# Designing a nanobody against an anti-sigma factor antagonist

The target is an anti-sigma factor antagonist from Pseudomonadota bacteria, and the chain shown may be one domain of the protein. The site is largely helical, with neighbouring loops and strands, and mixes hydrophobic and polar side chains.

Target sequence: MAFSTIVEMNGREAWITLDGELDAGVAGEFRQAIEQVAQHKPEKLVLFASKLQFMASAGLRVLVFAKQHMGREVSIHVVGASGPVLNTLLMSGFDQSVYLQESYP

Starting nanobody: QVQLVESGGGLVQPGGSLRLSCAASGFTVEFFDMYWVRQAPGKGPEWLSHMDPFDGSAKYTDSVKGRFTISRDNAKNTLYLQMNSLKPDDTAVYYCVAEIGFNGPNYYWGQGTQVTVSS

Co-folded model of the target and the binder:
Amino acid sequence: MAFSTIVEMNGREAWITLDGELDAGVAGEFRQAIEQVAQHKPEKLVLFASKLQFMASAGLRVLVFAKQHMGREVSIHVVGASGPVLNTLLMSGFDQSVYLQESYP
Amino acid sequence: QVQLVESGGGLVQPGGSLRLSCAASGFTVEFFDMYWVRQAPGKGPEWLSHMDPFDGSAKYTDSVKGRFTISRDNAKNTLYLQMNSLKPDDTAVYYCVAEIGFNGPNYYWGQGTQVTVSS
């Protein structure tokens, strides 16, 4: 399954739409999207995950990178995660580190 | 439920070695700051070692640097502390600690394992 990201700055918010399967081979693309938006020093990172079908541990490592690189004051929201992706976030403990929500805002 | 269970402590002679294990459940060790902390009788806690979740790099307090090694096995979701060249001053209860949380850290502690270094 292909993977793609769409990056958009919306005011003081960074929006990244995640589509497809996020495995180790494409985690670098996700990391690059984080690096791009971090340059704008957003107050909030919003990850739209309704079309994200799978996320490997490498994707979780990018979330660790995002927290460290952007700073603890930037809130991270994961919107529309379901199925295996939602379970991965819950079982790894990331539900304590990001805001899991069905819709945005 | 976050749970940390330490093991591997015991009685050892000076100059000896021990390997402590910390079995974690309810979260994935790889993705969070992990620490080893010890507390000797009558003393405050001493934060010995830290493992960074991003790059796996380790830091140590001066009293154990060169003698202790923190490591992890992500497949087993387990943190380790290899302790070499043990001294009587290393006698303490050793705790595994995980730093978890988005809006300010929650520190989760194991129940600890006793290490006694005595001739």
């Amino acid at each position: 399954m292909a993977f793609s990201t769409i990056v958009e700055m919306n005011g003081r918010e960074a929006w990244i739409t995640l589509d497809g399967e996020l495995d180790a081979g494409v985690a670098g693309e996700f990391r690059q999207a984080i690096e791009q938006v971090a340059q704008h020093k957003p107050e909030k990172l919003v990850l739209f995950a309704s079309k994200l079908q799978f996320m490997a541990s490498a994707g979780l490592r990018v979330l660790v990178f995002a927290k460290q690189h952007m700073g603890r004051e930037v809130s991270i929201h994961v919107v529309g995660a379901s199925g295996p992706v939602l379970n991965t976030l819950l079982m790894s403990g990331f539900d304590q580190s990001v805001y899991l929500q069905e819709s945005y805002p | 439920q976050v749970q940390l269970v330490e093991s591997g402590g015991g009685l050892v002679q000076p100059g000896g070695s021990l390997r402590l294990s910390c079995a974690a459940s309810g979260f994935t060790v790889e993705f969070f700051d992990m620490y080893w902390v010890r507390q000797a009788p009558g003393k405050g806690p001493e934060w010995l070692s830290h493992m960074d979740p991003f790059d796996g790099s380790a830091k140590y307090t001066d009293s154990v640097k060169g003698r202790f090694t923190i490591s992890r096995d992500n497949a087993k979701n387990t943190l380790y502390l290899q302790m070499n060249s043990l001294k009587p001053d290393d006698t303490a209860v050793y705790y595994c600690v995980a730093e978890i949380g988005f809006n300010g850290p929650n520190y989760y502690w194991g129940q600890g394992t006793q290490v006694t270094v005595s001739s």

All structures and binding effects described here come from computation rather than laboratory measurement. Residues are numbered sequentially along each chain, without an antibody numbering scheme.

The nanobody approaches with its three binding loops. CDR1 lies against the target's Ser57 to Val64 and Ser92 to Phe94, CDR2 against Val64 to Gln68, and CDR3 against Lys67, Arg72 and Gln96 to Tyr99. Every replacement is made in the nanobody and compared with the best design so far, initially the starting sequence.

## p.Phe32Ser

In CDR1, p.Phe32Ser is expected to hurt binding greatly and is not kept. The original ring rests on the target's Gly93 and Phe94, whereas the serine design has no reliable modelled pose. A small polar side chain probably leaves this nonpolar patch uncovered.

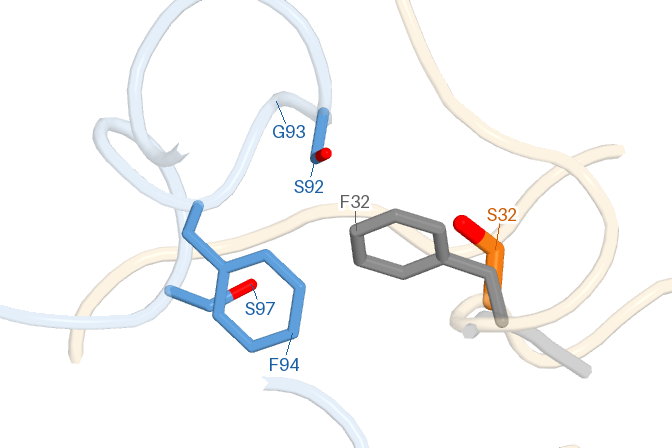
The p.Phe32Ser replacement, with the old side chain gray, the new one orange, and the target's Ser92, Gly93, Phe94 and Ser97 blue. Dashes in these pictures mark polar contacts in a single prediction; the description keeps to bonds found in a majority of the models.

## p.Asn106Gln

Predicted binding is about unchanged by p.Asn106Gln in CDR3, so asparagine stays. Asn106 hydrogen-bonds to the target's Gln96, which the longer glutamine only grazes. Meanwhile, the nanobody's Asn103 gains packing against the target's Tyr99. The lost bond is apparently either minor or compensated.

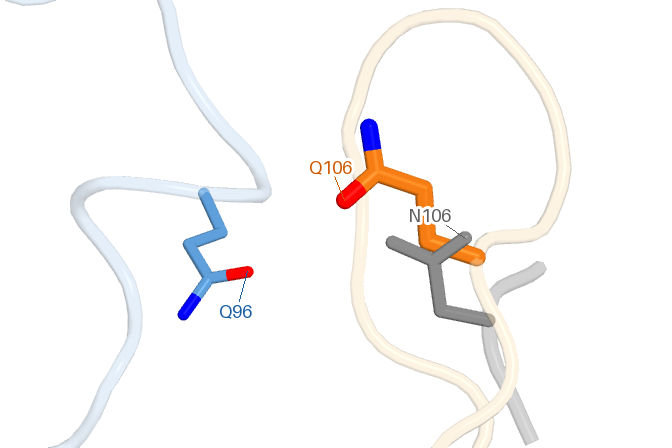
The p.Asn106Gln replacement beside the target's Gln96.

## p.Phe31Gln

The CDR1 replacement p.Phe31Gln is expected to hurt severely and is dropped. Phe31 nestles among the target's Ser57, Leu60, Arg61, Val64 and Phe94, a largely hydrophobic setting. With glutamine, the complex cannot be modelled confidently. A polar amide is probably a poor substitute for a ring here.

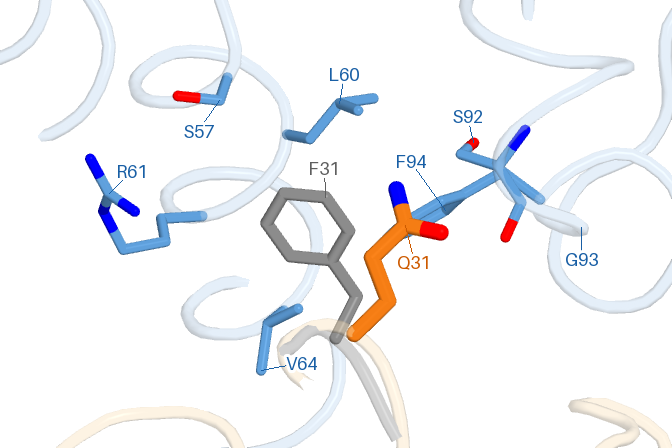
The p.Phe31Gln variant laid onto the earlier pose, among target residues including Leu60, Arg61, Val64 and Phe94.

## p.Phe27Ser

Also in CDR1, p.Phe27Ser is expected to hurt, and phenylalanine remains. Phe27 only brushes the target's Met91, Ser92 and Gly93, yet the serine design's placement is uncertain. Such light contacts do not explain the result. The ring may instead support the shape of its own loop.

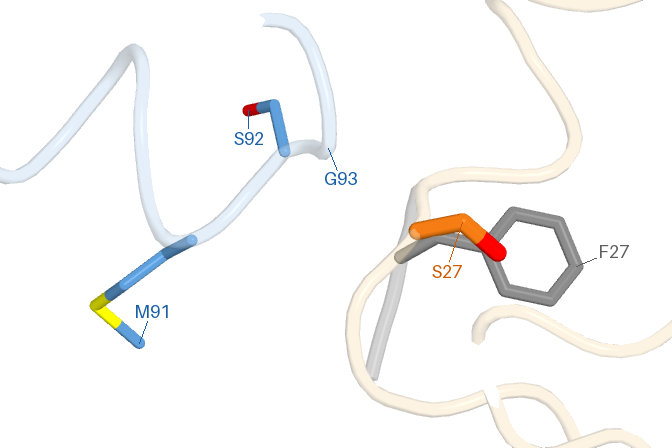
The p.Phe27Ser replacement near the target's Met91, Ser92 and Gly93.

## p.Pro53Phe

Moving to CDR2, p.Pro53Phe is expected to hurt and is set aside. The compact proline sits against the target's Val64, while phenylalanine yields no dependable arrangement of the two proteins. Although both side chains are nonpolar, there may be too little room for the larger one.

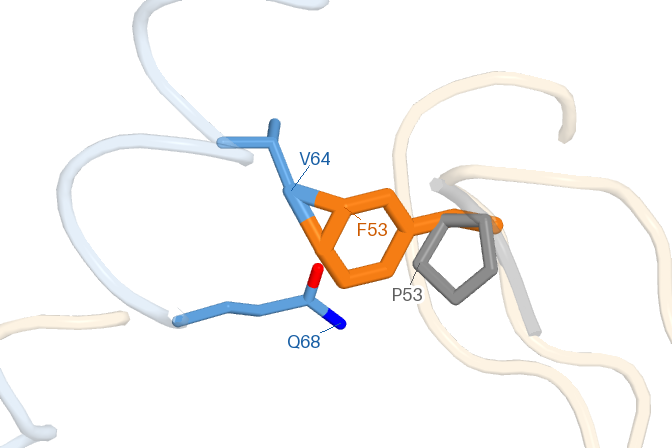
The p.Pro53Phe replacement beside the target's Val64 and Gln68.

## p.Glu30His

Binding is expected to suffer with p.Glu30His in CDR1, so glutamate is retained. Glu30 forms a salt bridge with the target's Arg61, and the histidine design cannot be positioned with confidence. Histidine has no negative charge to offer the arginine, which plausibly accounts for the loss.

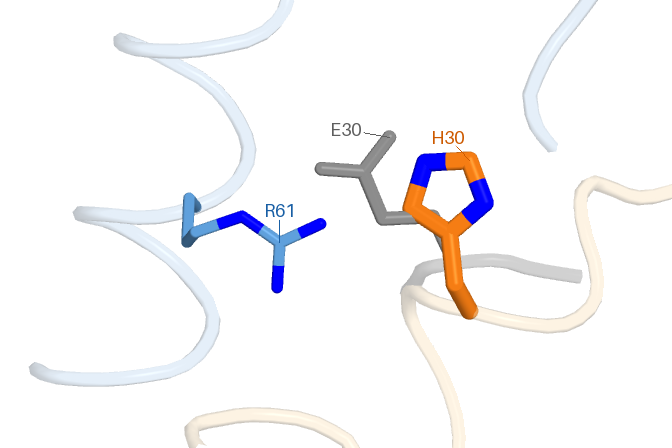
The p.Glu30His replacement next to the target's Arg61.

## p.Phe31Arg

The replacement p.Phe31Arg is expected to hurt badly and goes no further. The ring's packing against the target's Leu60, Val64 and Phe94 gives way to an uncertain pose. Arginine would bring a positive charge into this hydrophobic patch, close to the target's Arg61. Together with the glutamine result, this suggests that position 31 needs nonpolar bulk.

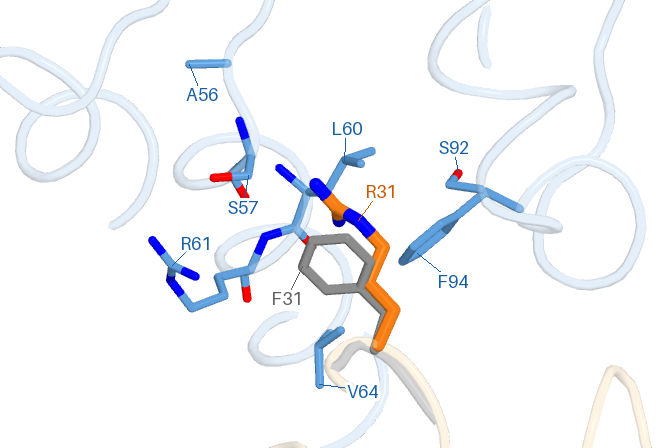
The p.Phe31Arg variant laid onto the earlier pose, with target residues including Ser57, Leu60, Arg61, Val64 and Phe94.

## p.Phe32Ile

With p.Phe32Ile, the change is expected to hurt, and it is not adopted. Isoleucine is hydrophobic, yet no trustworthy pose emerges to replace the packing on the target's Gly93 and Phe94. Shape probably matters too: a flat ring can lie against the exposed backbone of a glycine more readily than a branched chain can.

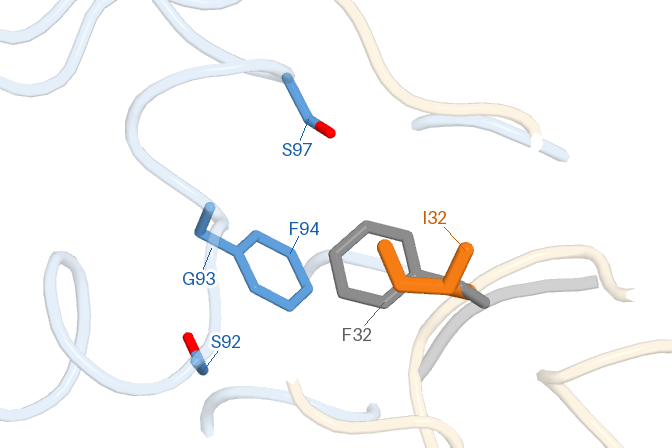
The p.Phe32Ile replacement near the target's Ser92, Gly93, Phe94 and Ser97.

## p.Gly26Glu

At the beginning of CDR1, p.Gly26Glu is expected to make little difference, and glycine stays. Gly26 skims the target's Met91, and glutamate skims Met91 and Gly93. The nanobody's Asn103 again picks up packing on the target's Tyr99. Position 26 seems peripheral enough to tolerate a charge without benefiting from it.

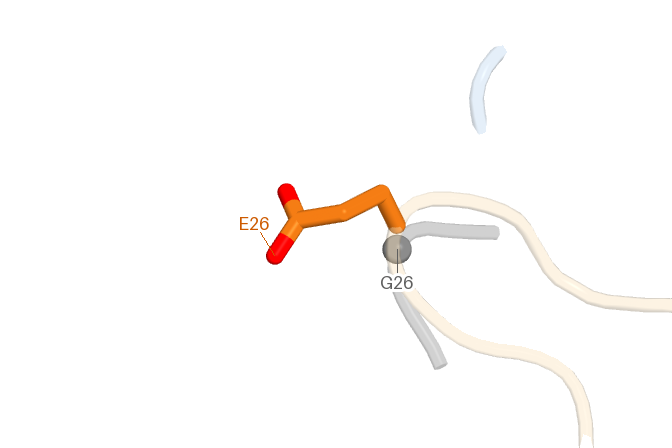
The p.Gly26Glu replacement, with no target residue close enough to be drawn.

## p.Glu30Pro

The replacement p.Glu30Pro is expected to hurt and is discarded. Proline cannot reproduce the salt bridge to the target's Arg61, and the resulting pose is unreliable. It may also constrain the loop, but the simplest explanation covering both proline and histidine is the missing negative charge.

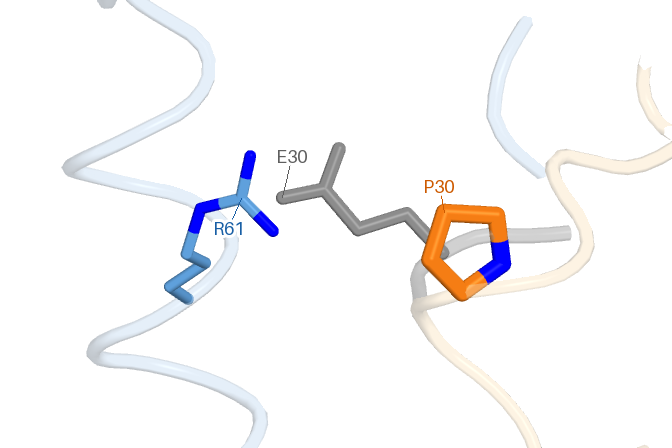
The p.Glu30Pro replacement next to the target's Arg61.

## p.Pro53Ala

In CDR2, p.Pro53Ala is expected to help, and this becomes the best design so far. Alanine makes only slight contact with the target's Val64, where proline packed against it. Over in CDR3, however, Asn103 gains packing on the target's Ser75 and Tyr99. A smaller, less constrained residue may let the nanobody settle differently, which fits the poorer result with bulky phenylalanine.

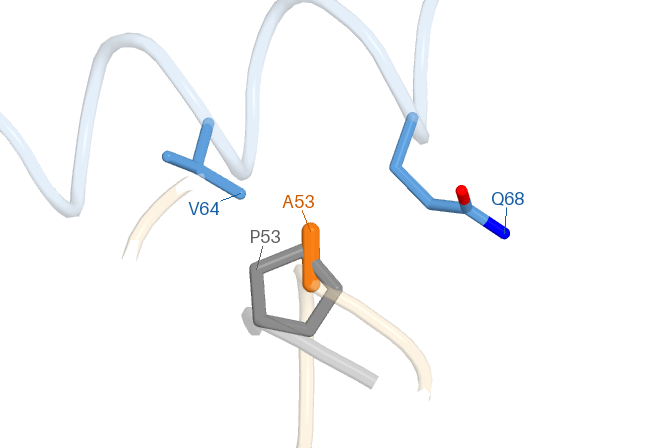
The p.Pro53Ala replacement beside the target's Val64 and Gln68.

## p.Phe102Tyr

Added to the Ala53 design, p.Phe102Tyr in CDR3 is expected to hurt and is left out. Both rings lie against the target's Lys67 and Ser97, but the nanobody's Asn103 loses its packing on the target's Ser75. The extra hydroxyl may nudge the loop out of place, although the ring's own contacts offer no explanation.

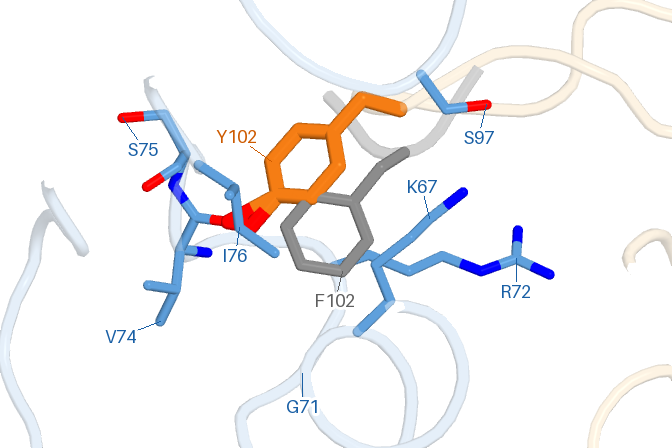
The p.Phe102Tyr replacement among target residues including Lys67, Arg72, Ser75 and Ser97.

## p.Phe54Leu

The CDR2 replacement p.Phe54Leu is expected to help greatly and joins Ala53 in the best design so far. In the Ala53 design, Phe54 packs against the target's Phe65 and Gln68. Leucine keeps those contacts and also reaches Val64. In CDR3, the backbone of Gly101 gains a hydrogen bond to the target's Lys67, while Asn103 gives up its packing on Tyr99. The smaller, branched side chain probably fits this helix surface more snugly.

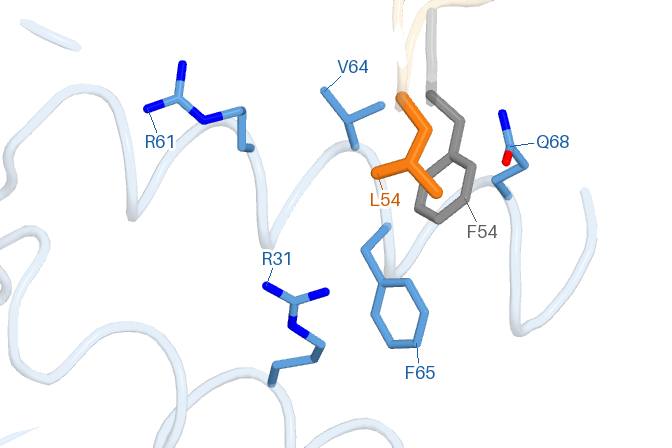
The p.Phe54Leu replacement with target residues including Arg61, Val64, Phe65 and Gln68.

## p.Phe102Tyr in the Leu54 design

In this new setting, p.Phe102Tyr is again expected to hurt, so phenylalanine stays. Either ring now packs along the target's Asp95 to Tyr99. The tyrosine design adds hydrogen bonds to the backbone of the target's Asp95, Gln96 and Val98, but loses the bond from its own backbone to Lys67. Burying a hydroxyl means stripping away its water, a cost that may outweigh the new bonds and could apply in both settings.

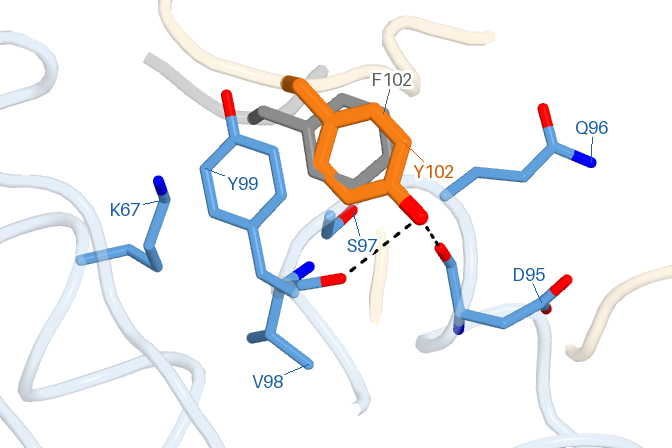
The p.Phe102Tyr replacement beside the target's Lys67 and Asp95 to Tyr99.

## p.Ile100Phe

In CDR3, p.Ile100Phe is expected to help and is carried forward with Ala53 and Leu54 as the best design so far. Both side chains rest on the target's Gln96. With phenylalanine, the nanobody's Gly101 gains a backbone-to-backbone hydrogen bond with Gln96, and framework residue Val2 packs against that same glutamine. The nanobody's Phe32 gains packing on the target's Gly93, while Tyr108 loses its hydrogen bond to Gln96. The broader ring may seat the surrounding residues more closely.

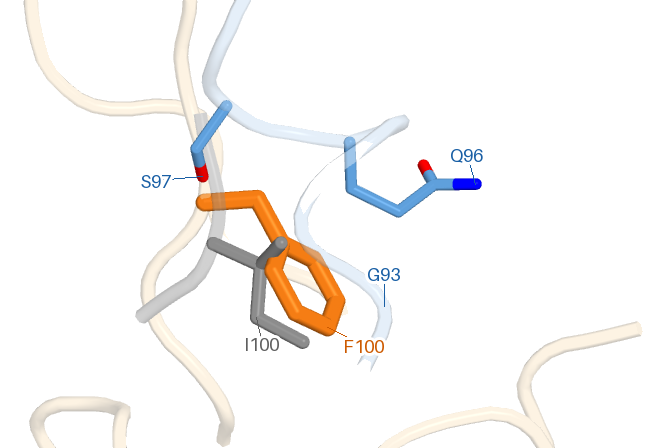
The p.Ile100Phe replacement near the target's Gly93, Gln96 and Ser97.

## p.Phe32Tyr

Back in CDR1, p.Phe32Tyr is expected to hurt and is not retained. Tyrosine hydrogen-bonds to the backbone of the target's Ser92, Gly93 and Phe94, but its packing shifts from Gly93 and Phe94 to Ser92 and Gly93.

Elsewhere, the nanobody's Phe31 gains packing on the target's Ser92. At the target's Arg72, Asp33 adds a salt bridge and Glu99 adds packing, while Pro105 loses its packing. The nanobody's Asn103 also loses its hydrogen bond to the target's Tyr99. The new polar contacts apparently do not repay these losses. Taken with serine and isoleucine, this points to a flat, nonpolar ring at position 32.

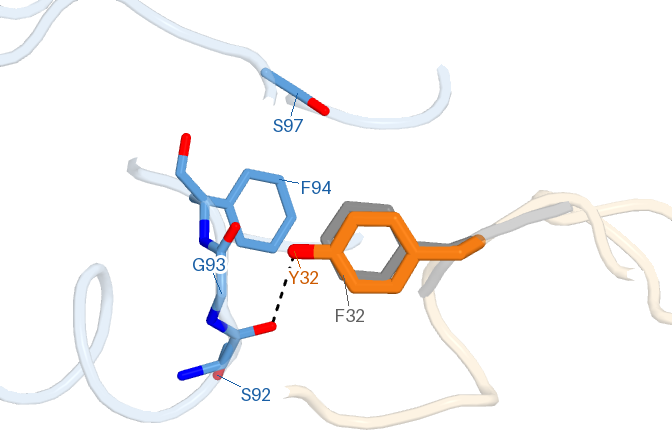
The p.Phe32Tyr replacement near the target's Ser92, Gly93, Phe94 and Ser97.

## p.Gly101Ser

The CDR3 replacement p.Gly101Ser is expected to hurt, and glycine is kept. The backbone of Gly101 hydrogen-bonds to the target's Lys67, Gln96 and Ser97, and serine preserves only the bond to Lys67. Having no side chain probably lets glycine approach closely and adopt the geometry these bonds require.

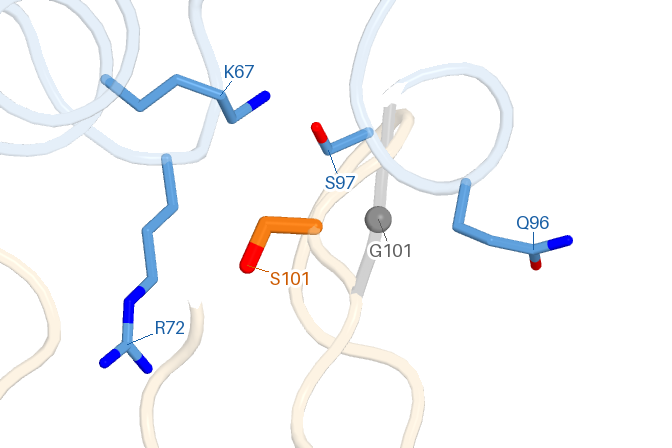
The p.Gly101Ser replacement among the target's Lys67, Arg72, Gln96 and Ser97.

## The resulting design

The best design overall carries p.Pro53Ala + p.Phe54Leu + p.Ile100Phe. It is predicted to bind far better than the starting nanobody, and its interface is modelled with confidence.

Final sequence: QVQLVESGGGLVQPGGSLRLSCAASGFTVEFFDMYWVRQAPGKGPEWLSHMDALDGSAKYTDSVKGRFTISRDNAKNTLYLQMNSLKPDDTAVYYCVAEFGFNGPNYYWGQGTQVTVSS

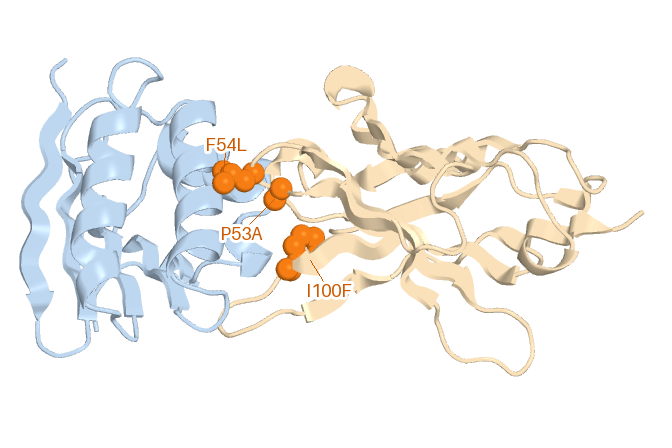
The whole final complex, with the target pale blue, the nanobody pale orange, and the side chains that differ from the start as orange spheres.

## What this target wants from a binder

In CDR1, the predictions favor phenylalanine at position 31, against the target's Leu60, Val64 and Phe94, and at position 32, against Gly93 and Phe94. They also favor an acidic residue at position 30 to pair with the target's Arg61, and keeping Phe27 despite its light contact.

In CDR2, they favor a small residue at position 53 and leucine at position 54, against the target's Val64, Phe65 and Gln68. In CDR3, they favor phenylalanines at positions 100 and 102, packed along the target's Gln96 and its neighbours. Between them belongs a glycine whose backbone is free to form hydrogen bonds.

The final model also includes polar contacts from the nanobody's Thr28, Asp52, Glu99 and Asn103 to the target's Ser92, Gln68, Arg72 and Tyr99, respectively, but these positions are untested. Nanobody positions 26 and 106 each tolerate the replacement tried.

The predictions argue against polar or charged side chains at position 31, loss of the charge at 30, bulk at 53, and even a small side chain at 101. They also disfavor tyrosine at 32 and 102, where added hydrogen bonds do not translate into better predicted binding.